# Tuning an antibody against a PDZ domain

The target is a PDZ domain-containing protein from Dorylaimia, a group of nematodes, and the sequence used may be just one domain of it.

Target sequence: MSTTETVTVRMSRSDPSTIWGFRLHGGKEFSTPLVISKVTERSLSERAGLKEGDQVVSISGRSAASMFHKEAQEAIFACGDNVELVVQRY

The binder is an antibody Fv, starting as: VH: DVQLQESGPGLVKPSQSLSLTCTVTGYSSKISYDINWIRQFPGNKLEWMGYIDAFGTTDYNPSLKSRISITRDTSKNQFFLQLNSVTTEDTATYYCAIIYREDNYWGQGTLVTVSA VL: DIVLTQSPTIMSVSPGEKVTLTCSASSSKKGSIMYWYQQKPGSSPKVWIYSTSNLASGVPARFSGSGSGTSYSLTISSMEAEDAASYFCLQETISSMTFGGGTKLELK

Folding the sequences together gives this model.
């Protein structure tokens, strides 16, 4: 039986200079899943419920399952000041 | 082509702070890399110090975490290393580097000597 | 913390001999990415192998990389004078990077 859950994390910022407070690790060019490797304490990401270890499956409606790391970065930048991440959490 | 160049004082007194700048050229605003700081001690041992990523998130070597800070000014493509409370054991050649599969770009390195 | 052990620290090899450099990790962490660097005196490290077995651009075909888990190697099928250098392994984990102590490869 799987112990995974799917979590939708939505966060917004009023200033593009405000960091989201998460780090991505992995991606297709590394042959590893895209995962959230860090969530900065007291950040927008922490307040929105993002957690270290979350596997990113969608970035604002776009599937992340086969994204290169660089693609995922670009997709997040393209979201501007409103980001939705769908993650799988174990 | 992406190029990195370290700059800053080559001599720092003990107990002061070491401050270095990494200037990146050829860097596209659409494609952001992590910028790593790495140092090489006399005797050639390499130590990863930390990075700052495309989102501005940092991570540091635990051995340095209490005294290191990495920051950036993306409008000037500059990245900064600050190491506080230095001792002679911090004497090393300091590199900034991009490490992303085959995309590996290192500066030429700058020697920082910590001496009274 | 992960420790990368490279042995031997110094290796002297005659031209034409096969060379195997090893890099052993104290533990294996899922999602780790392994690199090898070549460094000659006076120069910055240059990536030689990325993702365990992929040769960087310009690296001669006599080089290869292999490994999994905690054990990794760089192999030169036939030693050439230009291969004399220091070689470092690097492990990138989810939150950090760790260098091995290096192996200095000398021409005998």
């Amino acid at each position: 039986m799987s112990t995974t859950e799917t979590v939708t994390v939505r966060m917004s910022r009023s200033d593009p200079s405000t960091i989201w407070g998460f780090r991505l690790h992995g991606g297709k060019e590394f042959s590893t899943p895209l995962v959230i490797s860090k969530v900065t304490e007291r950040s927008l990401s922490e307040r929105a419920g993002l957690k270290e270890g979350d596997q990113v499956v969608s970035i604002s409606g776009r599937s992340a399952a086969s994204m290169f790391h660089k693609e995922a970065q670009e997709a997040i930048f393209a979201c501007g000041d409103n980001v939705e991440l769908v993650v799988q959490r174990y | 082509d992406v190029q990195l160049q370290e700059s800053g004082p080559g001599l720092v007194k003990p107990s002061q702070s070491l401050s270095l700048t990494c200037t990146v050229t050829g860097y596209s605003s659409k494609i952001s890399y992590d910028i790593n700081w790495i140092r090489q001690f006399p005797g050639n041992k390499l130590e990863w110090m930390g990075y700052i990523d495309a989102f501005g998130t940092t991570d540091y070597n635990p051995s340095l975490k209490s005294r290191i800070s990495i920051t950036r000014d993306t409008s000037k493509n500059q990245f900064f290393l600050q190491l506080n409370s230095v001792t002679t054991e911090d004497t090393a050649t300091y590199y900034c580097a991009i490490i992303y599969r085959e995309d590996n770009y290192w500066g030429q390195g700058t020697l920082v000597t910590v001496s009274a | 913390d992960i420790v990368l052990t490279q042995s031997p620290t110094i290796m002297s090899v005659s031209p034409g001999e096969k060379v195997t450099l090893t890099c052993s990790a104290s533990s294996s962490k899922k999602g780790s990415i392994m690199y090898w660097y070549q460094q000659k005196p006076g120069s910055s490290p240059k990536v030689w192998i990325y993702s365990t077995s992929n040769l960087a651009s310009g690296v001669p075909a006599r080089f290869s990389g292999s490994g999994s888990g905690t054990s990794y190697s760089l192999t030169i099928s036939s030693m050439e004078a230009e291969d004399a250098a220091s070689y470092f392994c690097l492990q990138e984990t989810i939150s950090s990077m760790t260098f091995g102590g290096g192996t200095k490869l000398e021409l005998k």

The site spans target strands carrying F22, R23, L24, H25, S37 and K38, helices carrying E29, F30, K70, Q73 and F77, and nearby loops. Binder residues are always marked VH or VL, while unmarked residues belong to the target. Numbering is sequential along each chain.

Every structure here, and every gain, loss or tie, is computed rather than measured. Each step makes substitutions in the running best and is compared with it.

## 1. What does VH D59->Y + VL G31->Y + VL I33->Y do?

Prediction: Computed binding goes down. Originally, VH D59 forms a salt bridge with K38, VL I33 rests against F30, and VL G31 grazes H25 and T32. The variant cannot be placed reliably, so its contacts offer no explanation.

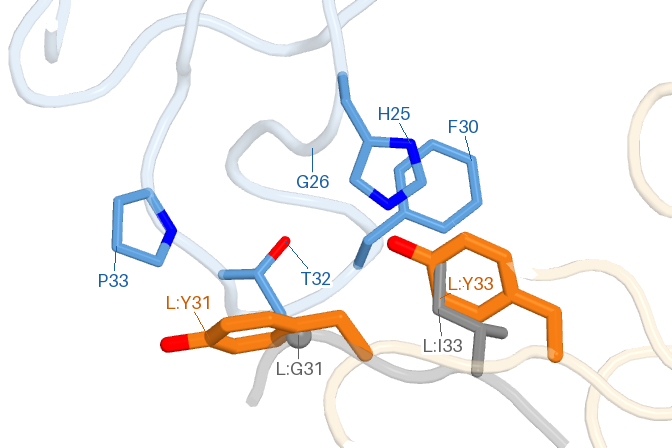
VL G31->Y + VL I33->Y near H25, F30 and T32, with old side chains gray, new ones orange and target residues blue. Dashes in these pictures mark polar contacts in a single prediction; only those that persist from model to model count as bonds in the text.

## 2. How does VH R101->L + VL I33->T + VL I94->K fare?

Prediction: Predicted affinity increases greatly, making this the running best. VH L101 loses arginine's hydrogen bond to the E29 backbone but still lies against E29 and F30, while VL T33 nearly lets go of F30. VL K94 keeps isoleucine's contacts with H25, V35 and S37, and its backbone hydrogen bond moves from S37 to R23. Leucine may suit the aromatic F30, but no single substitution can be credited.

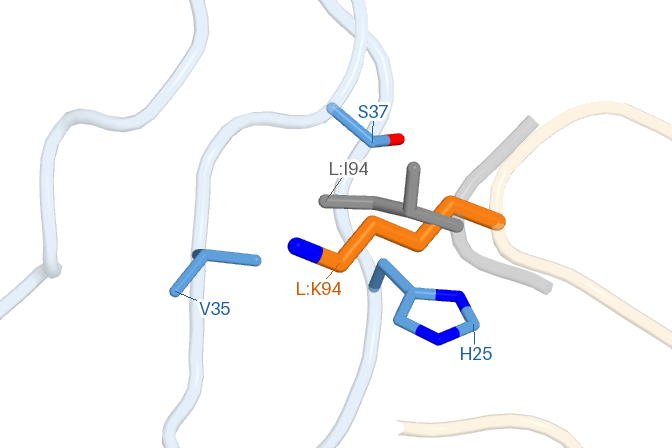
VL I94->K beside target H25, V35 and S37.

## 3. What about VH S32->L + VH D34->K + VH T57->I?

Prediction: This is expected to reduce affinity sharply. VH L32 trades hydrogen bonds with K70 and Q73 for packing against E74 and F77. VH K34 loses aspartate's salt bridge to R23, and VH I57 loses threonine's bond to the F22 backbone. The pose shifts, and VH Y51 and VL K94 stop bonding to R23. Reversing a charge near that arginine is a plausible cause.

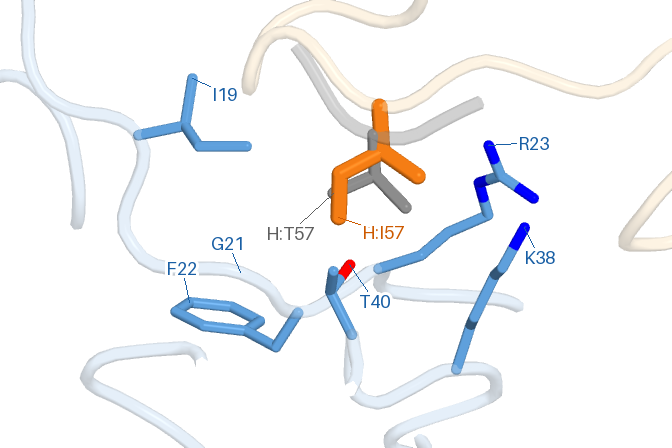
VH T57->I beside target G21, F22, R23 and K38.

## 4. What does VL G31->Y do alone?

Prediction: Computed binding goes up, and the substitution joins the running best. Where glycine hardly reaches the target, tyrosine lies against T32 and P33 and makes a backbone hydrogen bond to H25. Its ring probably helps by covering that loop. The loss in step 1 therefore seems to involve the other substitutions.

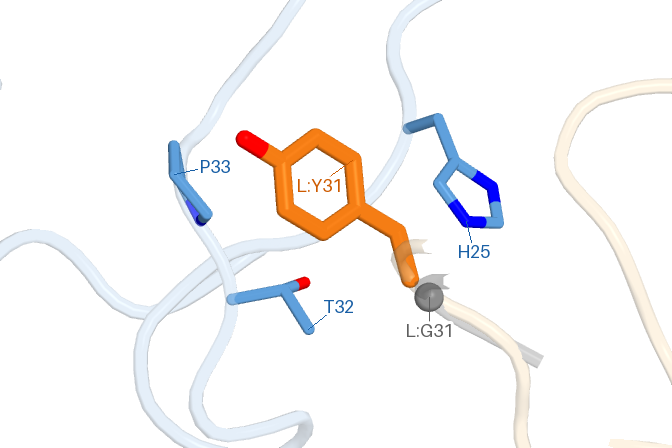
VL G31->Y beside target H25, T32 and P33.

## 5. What follows from VH T57->F + VL Y31->G + VL K94->L?

Prediction: The set is predicted to be very harmful. VH F57 cannot hydrogen-bond to F22 as threonine does, VL G31 surrenders the loop packing, and VL L94 leaves H25 and S37 for F30. The binder shifts, with VH D59 replacing VH D34 in a salt bridge to R23. Undoing step 4 probably explains part of the drop.

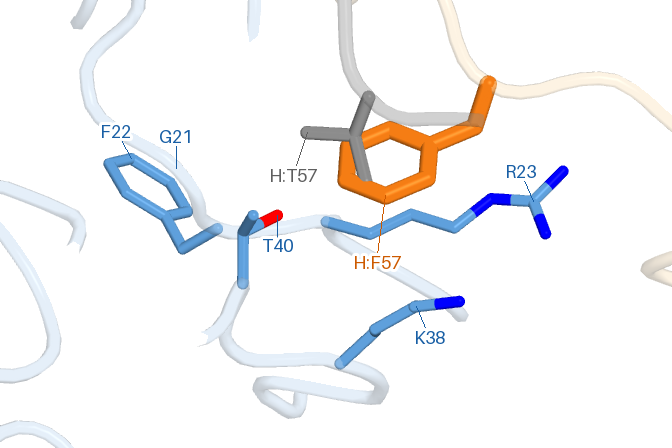
VH T57->F beside target F22, R23 and K38.

## 6. How does VH S32->R + VH A54->I compare?

Prediction: Predicted affinity decreases. VH I54 reaches Q73 as well as F77, but VH R32 retains only the backbone bond to K70, losing serine's side-chain bond there and the backbone bond to Q73. Extra packing may not make up for those bonds, or for a positive charge near K70.

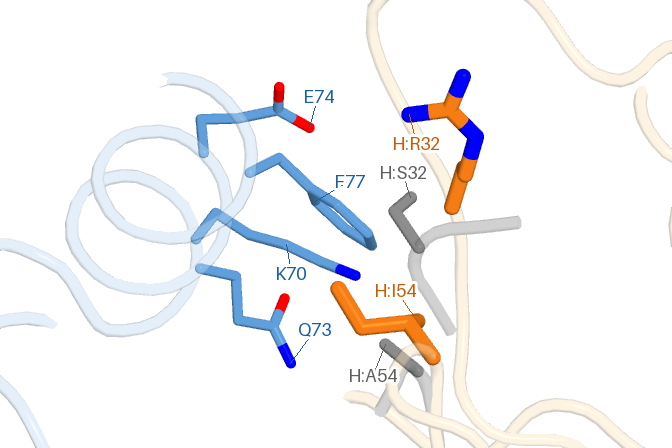
VH S32->R + VH A54->I near target K70, Q73 and F77.

## 7. What about VH Y100->F + VL T33->I?

Prediction: The pair is predicted to be harmless, with no gain, and is not kept. Lacking a hydroxyl, VH F100 loses the hydrogen bond to E29 but keeps its packing and adds H69. VL I33 regains F30, while VH S32 and VL Y31 each lose a hydrogen bond. Nonpolar gains may offset polar losses.

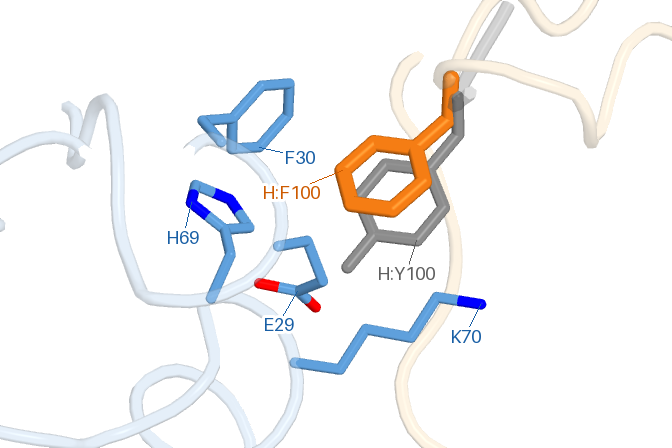
VH Y100->F among target E29, F30, H69 and K70.

## 8. What does VH D34->Y + VL Y31->T do?

Prediction: Computed binding goes down steeply. VH Y34 hydrogen-bonds to H69 and the L24 backbone but gives up the R23 salt bridge, and VH S32 loses its bonds to K70 and Q73. The smaller VL T31 leaves the loop and only brushes H25. The new bonds apparently cannot repay these losses.

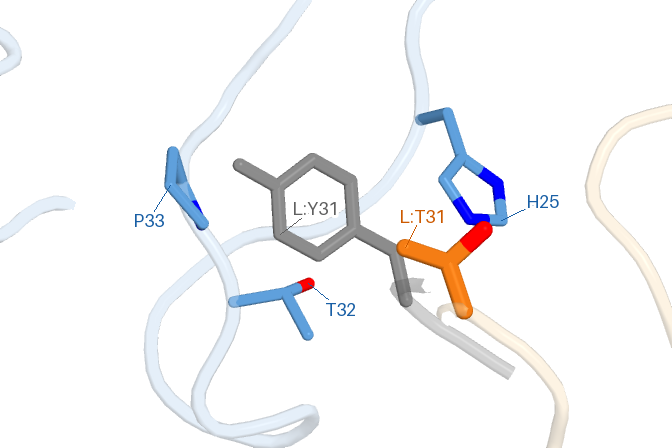
VL Y31->T near target H25, T32 and P33.

## 9. How does VH Y51->I + VH D53->E + VH Y100->Q fare?

Prediction: Predicted affinity decreases greatly. In the running best, VH Y51 and VH D53 hold R23 by a hydrogen bond and a salt bridge, while VH Y100 sits against E29, F30 and K70. No dependable pose emerges for the variant, so disruption of these contacts is only an inference.

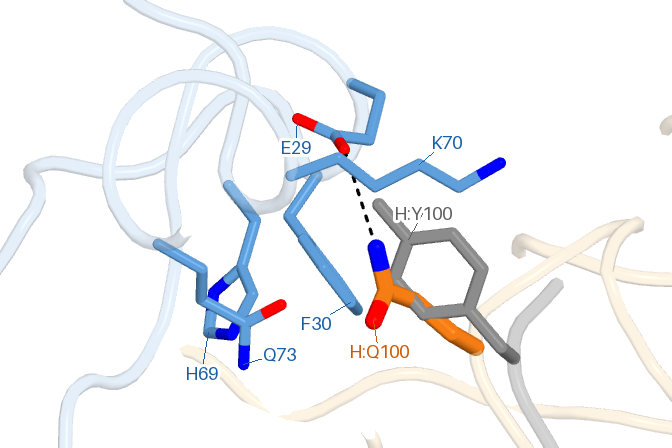
VH Y100->Q near target E29, F30 and K70.

## 10. What happens with VH F55->M?

Prediction: Methionine is expected to reduce affinity. The phenylalanine ring nestles among F22, L24, Q73, I76 and F77. Methionine misses L24 and Q73, and neighboring VH A54 slips off F77. A slender, flexible chain may fit this largely hydrophobic pocket less well.

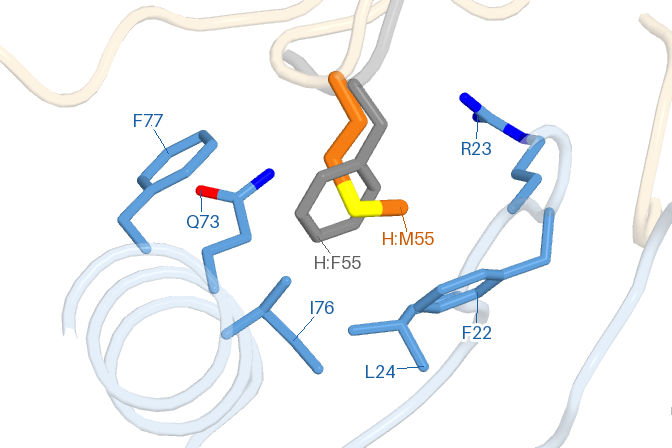
VH F55->M among target F22, L24, Q73, I76 and F77.

## 11. What happens with VH K30->T?

Prediction: Computed binding is essentially unchanged, and the running best stays. Neither side chain makes lasting contact with the target, which probably explains the tie.

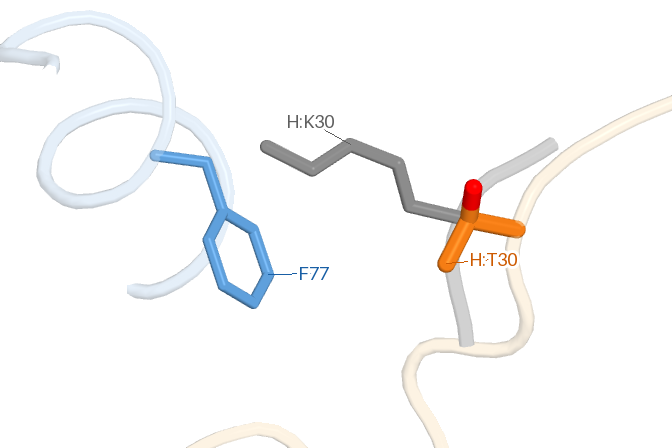
VH K30->T with target F77.

## 12. How does VH L101->Q + VL Y31->N compare?

Prediction: This pair is predicted to be harmful. VH Q101 keeps F30, but both it and VH Y100 stop packing against E29. VL N31 retains T32 and the backbone bond to H25, yet loses P33. These polar amides seem to cover less surface than the residues they replace.

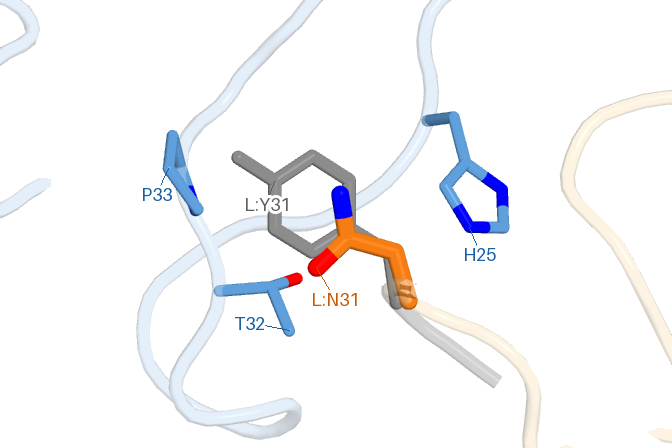
VL Y31->N beside target H25, T32 and P33.

## 13. What about VH Y33->N + VL Y31->D?

Prediction: Predicted affinity holds about steady, and neither substitution is kept. VH N33 swaps packing against K70 for a hydrogen bond to it. VL D31 still touches T32 but loses P33 and the H25 bond. The changes may offset each other, or the VL tyrosine may be replaceable.

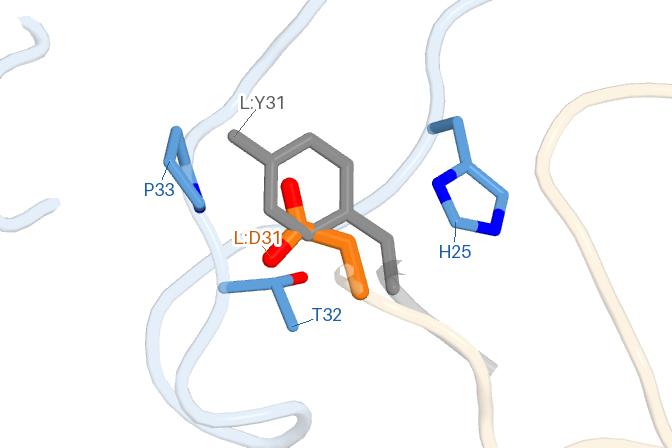
VL Y31->D beside target H25, T32 and P33.

## 14. What follows from VH S32->H + VH Y33->R + VL Y31->K?

Prediction: Computed binding goes down. VH H32 loses serine's bonds to K70, and VH R33 puts a positive charge where tyrosine lay against that lysine. VL K31 has no stable hold on the target. Repulsion and lost loop packing could both contribute.

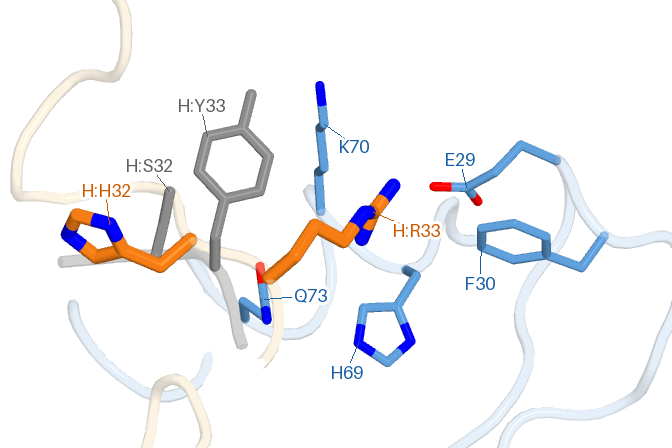
VH S32->H + VH Y33->R near target H69, K70 and Q73.

## 15. What does VH F55->L + VH T57->V do?

Prediction: The pair is expected to enhance affinity and enters the running best. VH L55 gives up Q73 and I76 but holds F22, F77 and, unlike methionine, L24. VH V57 loses the hydrogen bond to F22 while adding G21 to its packing against F22, R23 and K38. Compact, branched hydrophobic groups may fit well here, though the contacts do not reveal which substitution helps.

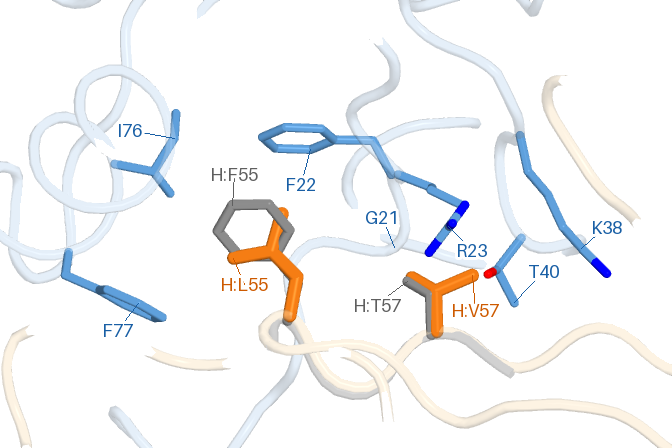
VH F55->L + VH T57->V among target G21, F22, R23, K38 and F77.

## 16. What happens with VH A54->N?

Prediction: Predicted affinity decreases. Alanine only skims Q73 and F77, whereas asparagine presses against both and hydrogen-bonds to Q73. However, VH L55 loses L24, suggesting that the larger residue unseats its neighbor.

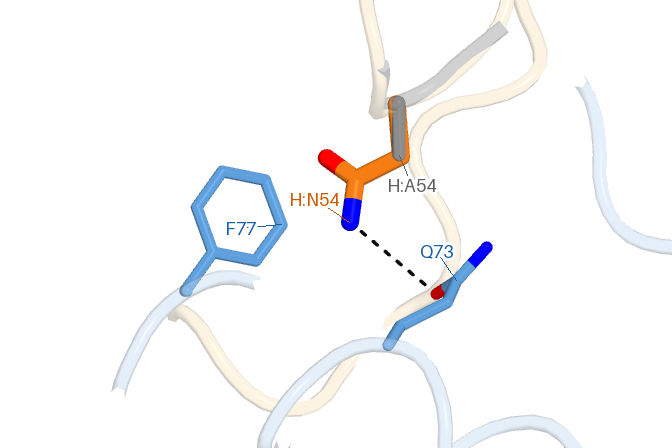
VH A54->N beside target Q73 and F77.

## 17. How does VH D59->R + VL T93->N fare?

Prediction: The combination is predicted to be very harmful. Beforehand, VH D59 pairs with K38 and the VL T93 backbone bonds to H25. Arginine facing K38 could be repulsive, but the variant's pose is too uncertain to confirm this.

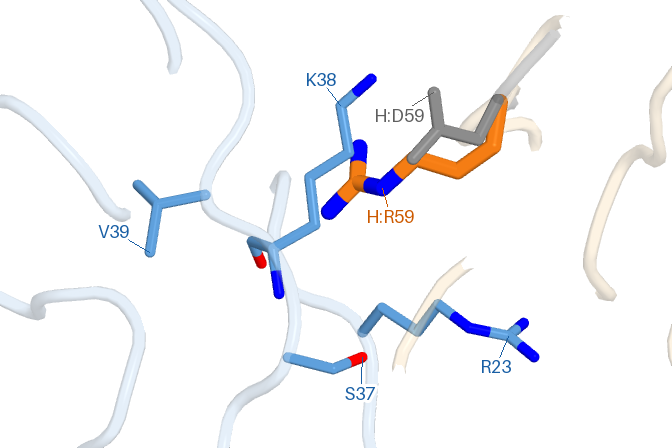
VH D59->R laid onto the earlier design's pose, near target R23, S37 and K38.

## The resulting design

The overall best comes from step 15 and carries VH F55->L + VH T57->V + VH R101->L + VL G31->Y + VL I33->T + VL I94->K. Its computed binding is far better than the starting design's, and its interface is modelled with confidence.

Final sequence: VH: DVQLQESGPGLVKPSQSLSLTCTVTGYSSKISYDINWIRQFPGNKLEWMGYIDALGVTDYNPSLKSRISITRDTSKNQFFLQLNSVTTEDTATYYCAIIYLEDNYWGQGTLVTVSA VL: DIVLTQSPTIMSVSPGEKVTLTCSASSSKKYSTMYWYQQKPGSSPKVWIYSTSNLASGVPARFSGSGSGTSYSLTISSMEAEDAASYFCLQETKSSMTFGGGTKLELK

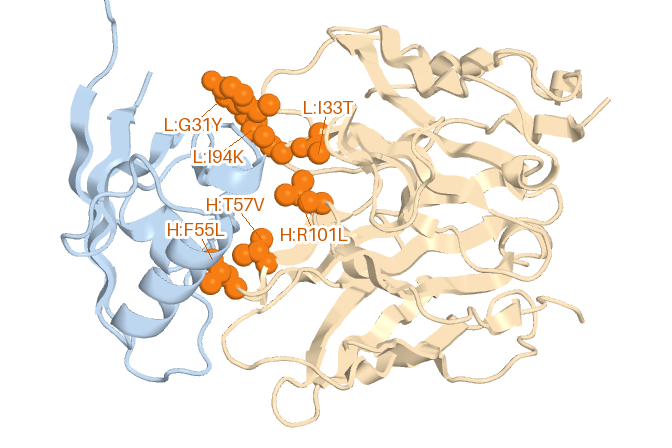
The final complex, with the target pale blue, the binder pale orange and side chains that differ from the start as orange spheres.

## What this target wants

The predictions favor acidic partners for the target's basic strand residues: VH D34 and VH D53 for R23, supported by a hydrogen bond from VH Y51, and VH D59 for K38. Every variant altering these fares worse, although each carries other substitutions too.

They also favor well-fitted nonpolar packing, with VH L55 and VH V57 together around F22, an aromatic ring at VH 100 and leucine at VH 101 against E29 and F30. Tyrosine at VL 31 covers T32 and P33 and beats glycine. VL K94, introduced alongside VL T33 and VH L101, lies across H25 and S37. Along the helix bearing K70 and F77, the small VH S32 and VH A54 are preferred.

The predictions argue against new positive charges facing R23, K38 or K70, methionine at VH 55, and extra bulk at VH 54. An added hydrogen bond does not guarantee better predicted affinity, especially when a neighbor loses its place.